Q: What chemical problem does this site on the DUF1320 domain-containing protein from Thiotrichaceae pose for a nanobody?

A: It mixes acidic side chains with hydrophobic ones, across helices and a short strand. A binder has to cover the greasy patches without leaving charges or hydrogen-bonding groups buried and unpaired. All structures and binding effects here are computed, with none measured in a laboratory.

Q: The target sequence is: MSYTSKDEIISFYDAAEMEDVTDAHINLIINQTDELINSYLAPTGRYLLPLDPVPNLIKTIATDIARWEVVSDGRIYDELRLKGLETRYNNGLKLLQAINAGTLSLNGHEQSNAIISYVSPARIFTQETLESF

The starting nanobody is: QVQLQESGGGLVQPGGSLRLSCAASGDTSNIYRIGWYRQAPGHQRELVAVKNPDLPAGYTESVKGRFTISRDNARKMVYLQMNSLKPEDTAVYYCNARPLRRIAGFIELYNYWGQGTQVTVSS

Predicted complex (target, then binder):
């Protein structure tokens, strides 16, 4: 499962802008973007990854990151148009940093601690003894 | 202009390792994406590995887990560590740099190539 899609990425561009971009390259970018997002979320211990359903904020961040990374060799883009995309890219990274730091939460997507306890009953007994201090 | 010079190629036995280096010179301040491509005789040049400033490195499936791209911005160097080499990895390897440049209200992402370094994996 991926946080964005080819269709969501290419909808920003016209056909001429996408002429030299292969499906293999787009898939690589999607995979890089998913790994990046998970690398910010996994250390929090708060989320079951990959996120399912994909939160709208995460889909937007993934789409903005992937769209910026698709910028093709040798193409000339309107600076104002791509400045907006660059700004969205940078803001997406800042949002991921805020999620990682715990200052922003993906409400309704956090995993339950009860699920963790249920899956590891033997460790609950041992961990509780070690952590009582 | 950006100039790229690869080194570190050679002959190695299957299962061996090599470390390719790419020295960048010229106007390197705007290099956004770096990568390695390879071309075997009779084949098209194919993507091997890419590194963007803020994304995890990306690899083509045939090299994932065996190759590692890395970057030393202070020394203006790009590396490709190649482990567990196989005969099908035999190719000329090219360093690639893609600076992002602003010209008269436009943004360009140019594509610069090195001359290539030969990697041969055979017994």

Numbering runs sequentially along each chain, without an antibody scheme, and each design is compared with its parent, the best so far. In the binder's CDR2, P56 lies against target E35 and L36, and its backbone hydrogen-bonds to Q32. Weaker or stronger with P to N at position 56?

A: Weaker, by prediction, so the parent stays. No reliable pose emerges. Proline probably both shapes the loop and supplies a nonpolar surface for the target helix, and asparagine does neither as well.

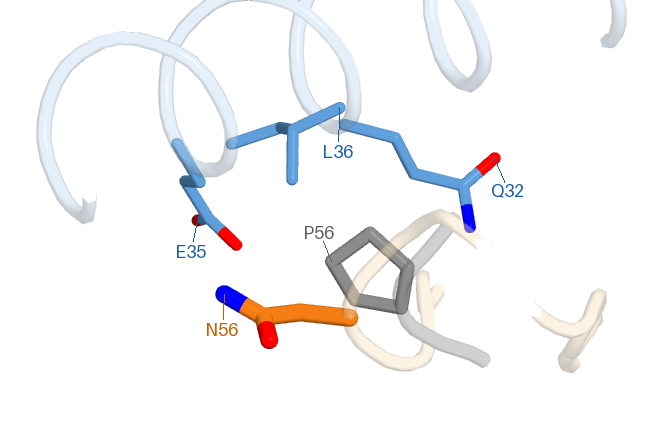
P to N at position 56 beside target Q32, E35 and L36, with the old side chain gray, the new one orange and target residues blue. Only one of the repeated predictions is pictured each time, with dashes for its possible hydrogen bonds; the text goes by what most predictions agree on, which may be fewer bonds.

Q: Binder G58, also in CDR2, only grazes target L28 and Q32. What's the likely effect of G to R at position 58?

A: Likely a large loss in binding, and the substitution is dropped. The complex cannot be placed with confidence. Glycine's light contact may mean there is no room for a side chain.

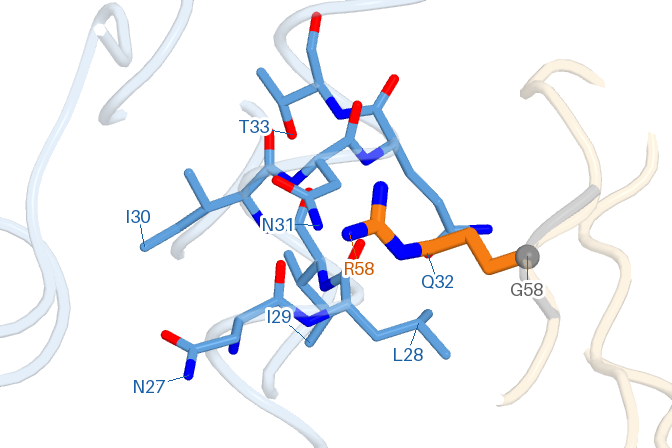
G to R at position 58, overlaid on the parent's pose near target L28, N31 and Q32.

Q: Binder L55 in CDR2 rests against target Q32, L36 and E69. What does L to F at position 55 do to affinity?

A: It sharply reduces predicted affinity, so leucine stays. With no dependable pose, I can only infer that a broad, rigid ring fits poorly where leucine sits between target helices.

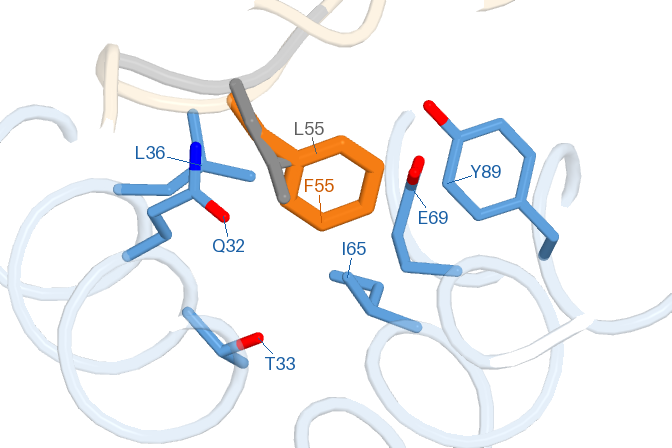
L to F at position 55, overlaid on the parent's pose near target Q32, L36 and E69.

Q: In CDR3, binder F106 lies over I76 and D78 of the target's strand. Weaker or stronger with F to L at position 106?

A: Stronger in the prediction, and this becomes the parent. L106 keeps I76 and gives up D78. Leucine may cover the hydrophobic residue without crowding a carboxylate that prefers water.

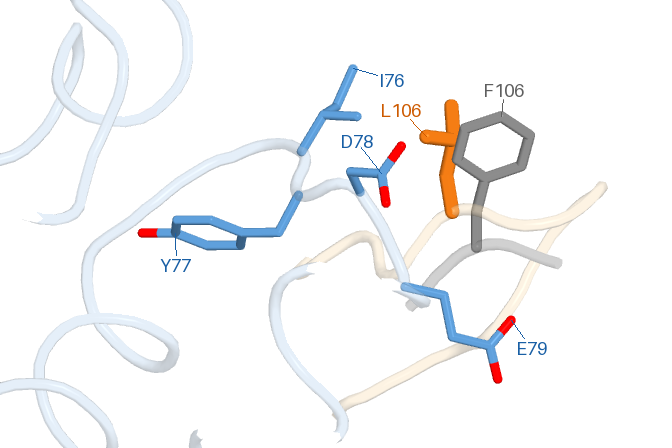
F to L at position 106, with target residues I76 through E79.

Q: Binder L109 in CDR3 touches target V71 and S72 and makes a backbone hydrogen bond with R75. What's the likely effect of L to N at position 109?

A: Likely no real change, and the parent is retained. N109 merely brushes target D73, G74, R75 and Y77. The contacts don't explain why this costs so little, though leucine may not be contributing much.

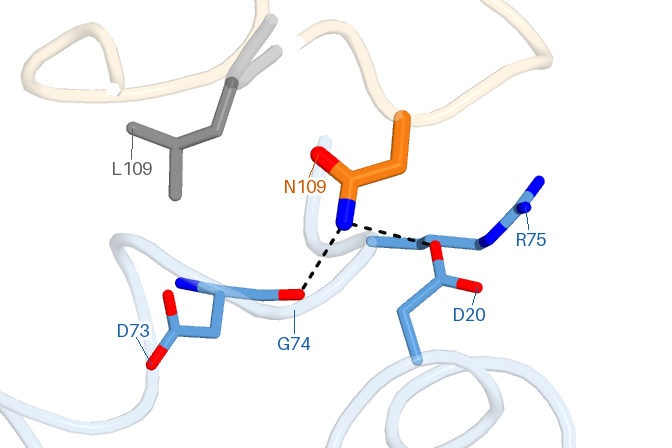
L to N at position 109 near target D73, G74 and R75, with the parent overlaid on the new pose.

Q: Back to binder L55, against target Q32, L36 and E69. What does L to P at position 55 do to affinity?

A: It greatly lowers the expected affinity and is discarded. No convincing pose is found. Proline lacks leucine's reach and, directly before binder P56, probably distorts the loop.

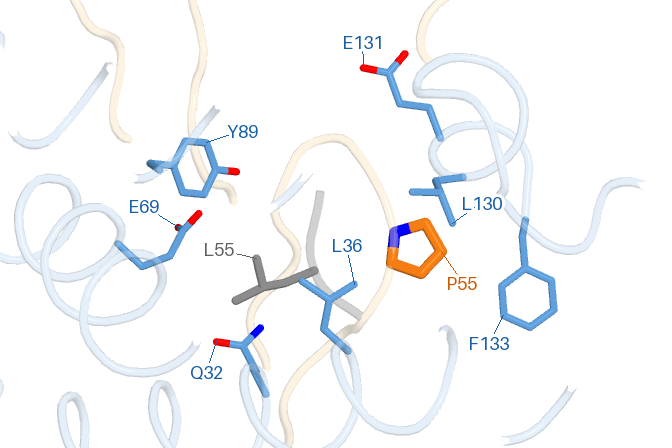
L to P at position 55, overlaid on the parent's pose near target Q32, L36, E69 and Y89.

Q: Binder R33 in CDR1 touches and hydrogen-bonds to target S72 and forms a salt bridge with D73. Weaker or stronger with R to K at position 33?

A: Predicted stronger, making this the new parent. K33 keeps the S72 hydrogen bond and D73 salt bridge, and also engages target E69 through both its backbone and its carboxylate. Elsewhere, binder L109 meets target L82. Lysine's compact charged tip may fit this acidic patch more easily.

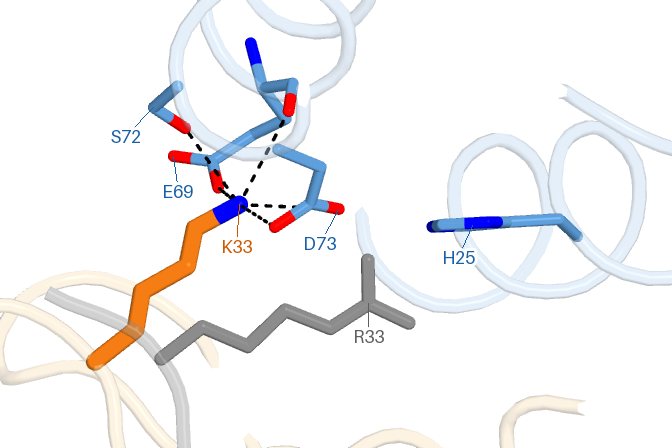
R to K at position 33, with target H25, E69, S72 and D73.

Q: In this parent, binder L109 leans on target L82. What's the likely effect of L to V at position 109?

A: Likely a gain in binding, and it is carried forward. V109 nestles against target V71, S72, G74, R75 and Y77, with a backbone hydrogen bond to R75. Valine is short and favors extended backbones, which may help CDR3 settle beside the target's strand.

The rest of the interface shifts too. Binder Y37 hydrogen-bonds to target H25, binder V50 meets target L28, and binder L100 meets target S72. Meanwhile, binder K33 lets go of target E69, and binder L55 of target Y89.

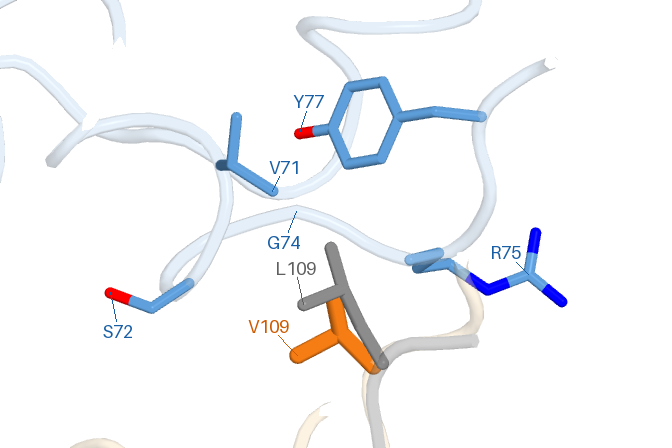
L to V at position 109 near target V71, S72, G74, R75 and Y77, with the parent overlaid on the new pose.

Q: Binder I107 in CDR3 pairs its backbone with target Y77 and contacts E79 and L82. What does I to V at position 107 do to affinity?

A: It leaves predicted affinity about the same, so isoleucine stays. V107 preserves all those contacts, suggesting that isoleucine's extra carbon matters little.

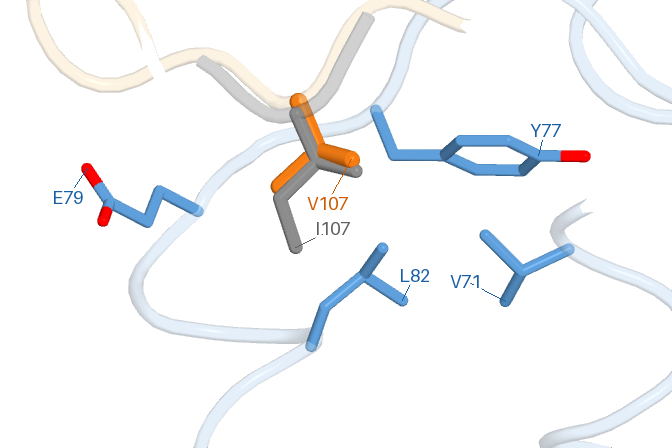
I to V at position 107, with target V71, Y77, E79 and L82.

Q: Binder Y59 in CDR2 has only a glancing contact with target L28. Weaker or stronger with Y to I at position 59?

A: Neither, by prediction, and the parent stands. I59 is just as marginal against L28, so this side chain probably contributes little to the interface.

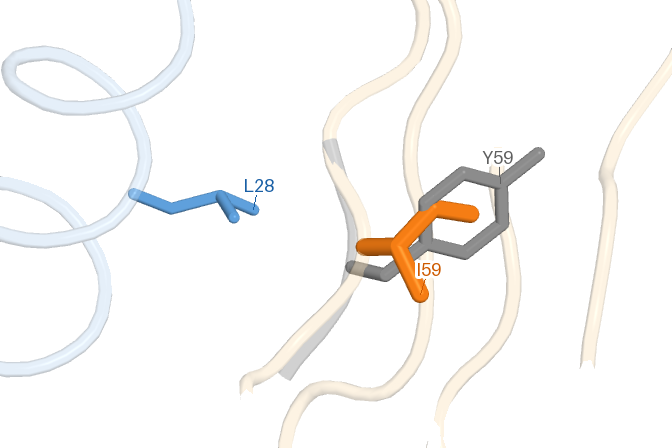
Y to I at position 59, beside target L28.

Q: Binder R98 in CDR3 hydrogen-bonds to the backbone of target S72. What's the likely effect of R to M at position 98?

A: Likely a loss in binding, so arginine is kept. M98 lies against target S72 and D73 but cannot donate that hydrogen bond. Binder K33 regains target E69, while binder L100 loses target S72. A positive hydrogen-bond donor seems better suited to this oxygen-rich helix end.

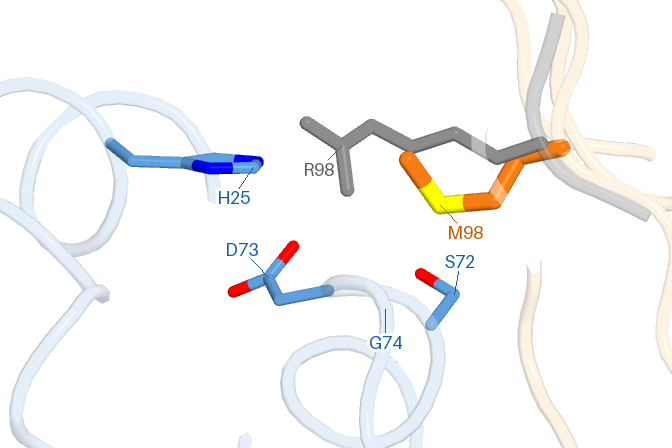
R to M at position 98, with target H25, S72, D73 and G74.

Q: Binder G58 still just skims target L28 and Q32. What does G to K at position 58 do to affinity?

A: It cuts predicted affinity steeply and is not adopted. As with arginine, there is no trustworthy pose. Even a slimmer long side chain may collide with the target helix, or the loop may need glycine's backbone freedom.

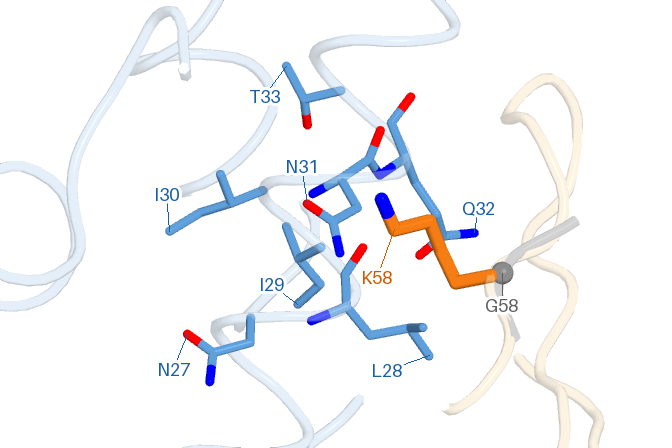
G to K at position 58, overlaid on the parent's pose near target L28, N31 and Q32.

Q: Binder V109 sits among target V71, S72, G74, R75 and Y77, bonded to the R75 backbone. Weaker or stronger with V to E at position 109?

A: Weaker, as modelled, so valine remains. E109 holds no lasting contact with the target. Binder Y32, R98 and L100 all lose target S72. New contacts don't make up for it: binder K33 with the target E69 backbone, binder R98 with target D73, and binder L100 with target W68. A carboxylate probably prefers water to valine's snug spot near acidic D73.

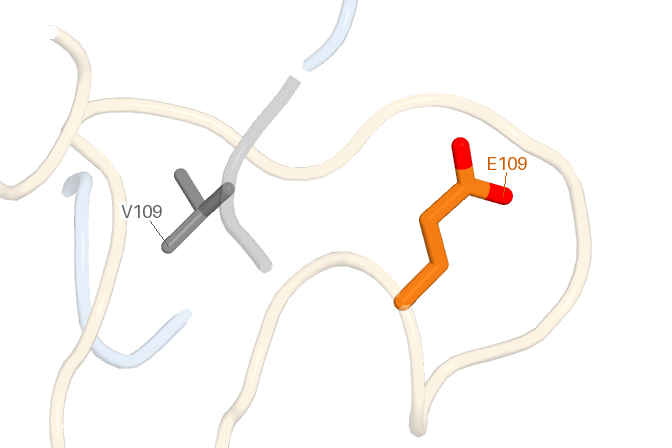
V to E at position 109, with the parent overlaid on the new pose and no target residue near enough to draw.

Q: Binder D54 in CDR2 hydrogen-bonds to target Y89 and touches both it and L93. What's the likely effect of D to V at position 54?

A: Likely a gain in binding, and this design takes over as parent. V54 gives up the hydrogen bond and sits against target L36 and L93, while binder P56 now presses on target Q32. Covering leucines with a nonpolar group is plausibly worth more than a hydrogen bond that requires partly burying a charge.

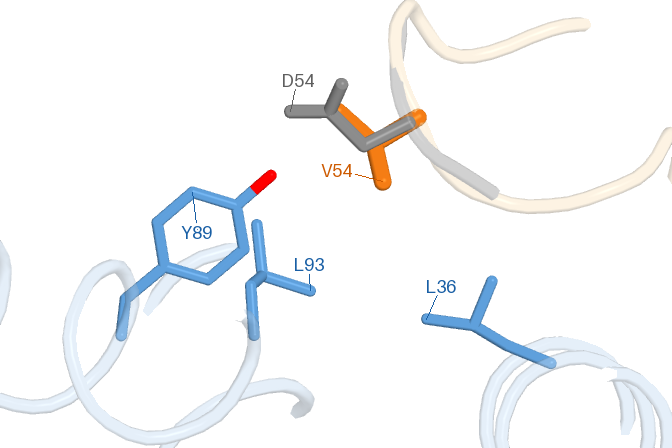
D to V at position 54, with target L36, Y89 and L93.

Q: With V54 in place, binder G58 remains in faint contact with target L28 and Q32. What does G to K at position 58 do to affinity now?

A: It again reduces predicted affinity heavily, and glycine stays. The binder adopts a different pose, with K58 against target Y77 and near the like charge of R75. That move suggests the original arrangement cannot accommodate lysine.

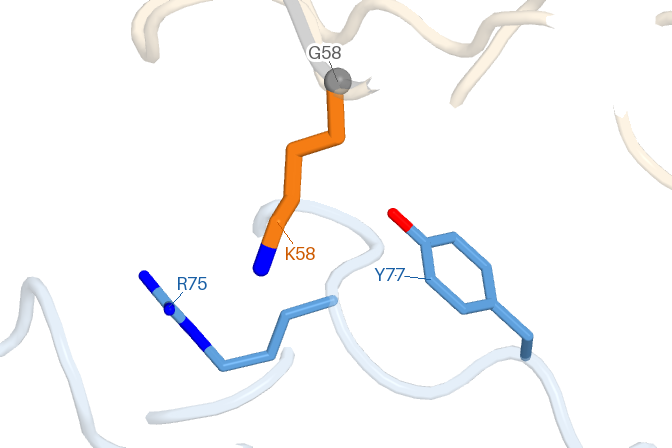
G to K at position 58 near target R75 and Y77, with the parent overlaid on the new pose.

Q: Binder L55 continues to touch target Q32, L36 and E69. Weaker or stronger with L to I at position 55?

A: Much weaker in the prediction, so the parent holds. I55 touches the same residues, though binder P56 no longer presses on target Q32. The contacts hardly explain so large a loss. Taken with phenylalanine and proline, it suggests that leucine's exact shape matters.

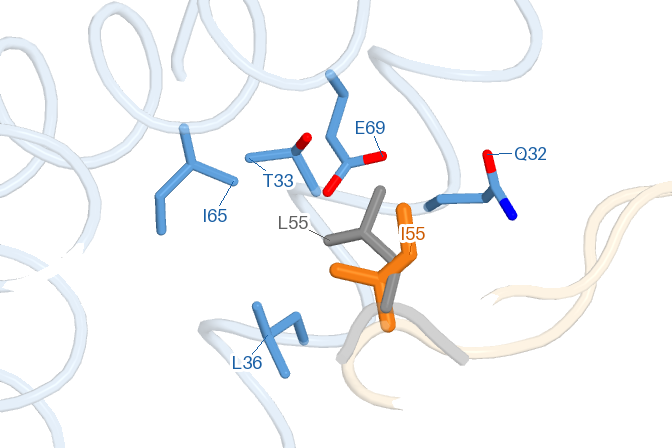
L to I at position 55, with target Q32, T33, L36, I65 and E69.

Q: Binder K33 touches and hydrogen-bonds to target S72 and forms a salt bridge with D73. What's the likely effect of K to N at position 33?

A: Likely a loss in binding, so lysine is retained. N33 keeps the S72 hydrogen bond but loses the salt bridge. Binder Y32 also loses target W68 and S72, and binder N52 its hydrogen bond to target Q32. Positive charge and reach, which arginine and lysine share, appear to help anchor this region.

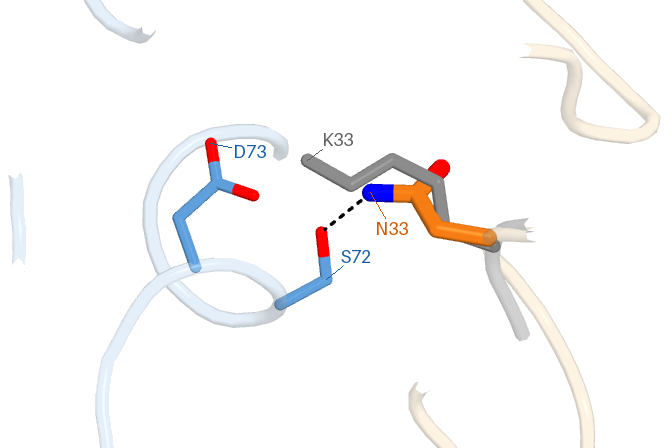
K to N at position 33, with target S72 and D73.

Q: Which design is best overall?

A: The one combining F to L at position 106, R to K at position 33, L to V at position 109 and D to V at position 54. It is predicted to bind far better than the start, with a confidently modelled interface.

Its sequence is: QVQLQESGGGLVQPGGSLRLSCAASGDTSNIYKIGWYRQAPGHQRELVAVKNPVLPAGYTESVKGRFTISRDNARKMVYLQMNSLKPEDTAVYYCNARPLRRIAGLIEVYNYWGQGTQVTVSS

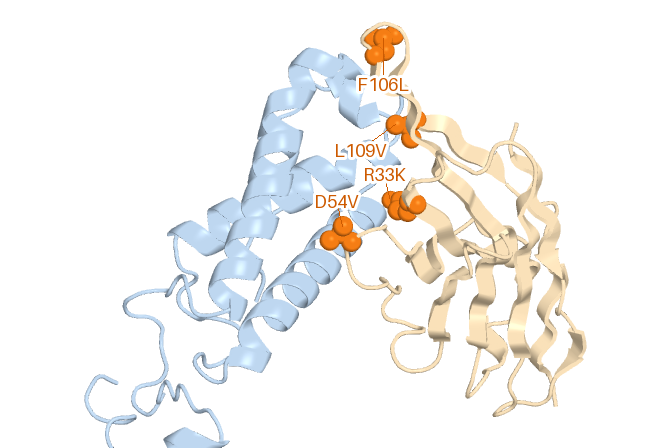
The final complex, with the target pale blue, the binder pale orange and side chains that differ from the start as orange spheres.

Q: What does this target want from a binder?

A: The predictions favor a closely fitted, nonpolar CDR2 against the target's Q32, L36 and L93: valine at binder position 54, leucine at 55 and proline at 56, with glycine at 58. Around target S72 and D73, they favor positive hydrogen-bond donors, lysine at binder position 33 and arginine at 98.

Along the target's strand, they favor backbone pairing and modest aliphatic side chains: leucine at binder position 106, isoleucine or valine at 107, and valine at 109. Binder Y32 and N52 also hydrogen-bond to target E69, and binder R102 forms salt bridges with target E79 and E86, though no substitution tests these.

The changes to avoid, by the same predictions, are long positive side chains at binder position 58, reshaping L55 or P56, removing the charge at 33 or 98, and placing an acid at 54 or 109.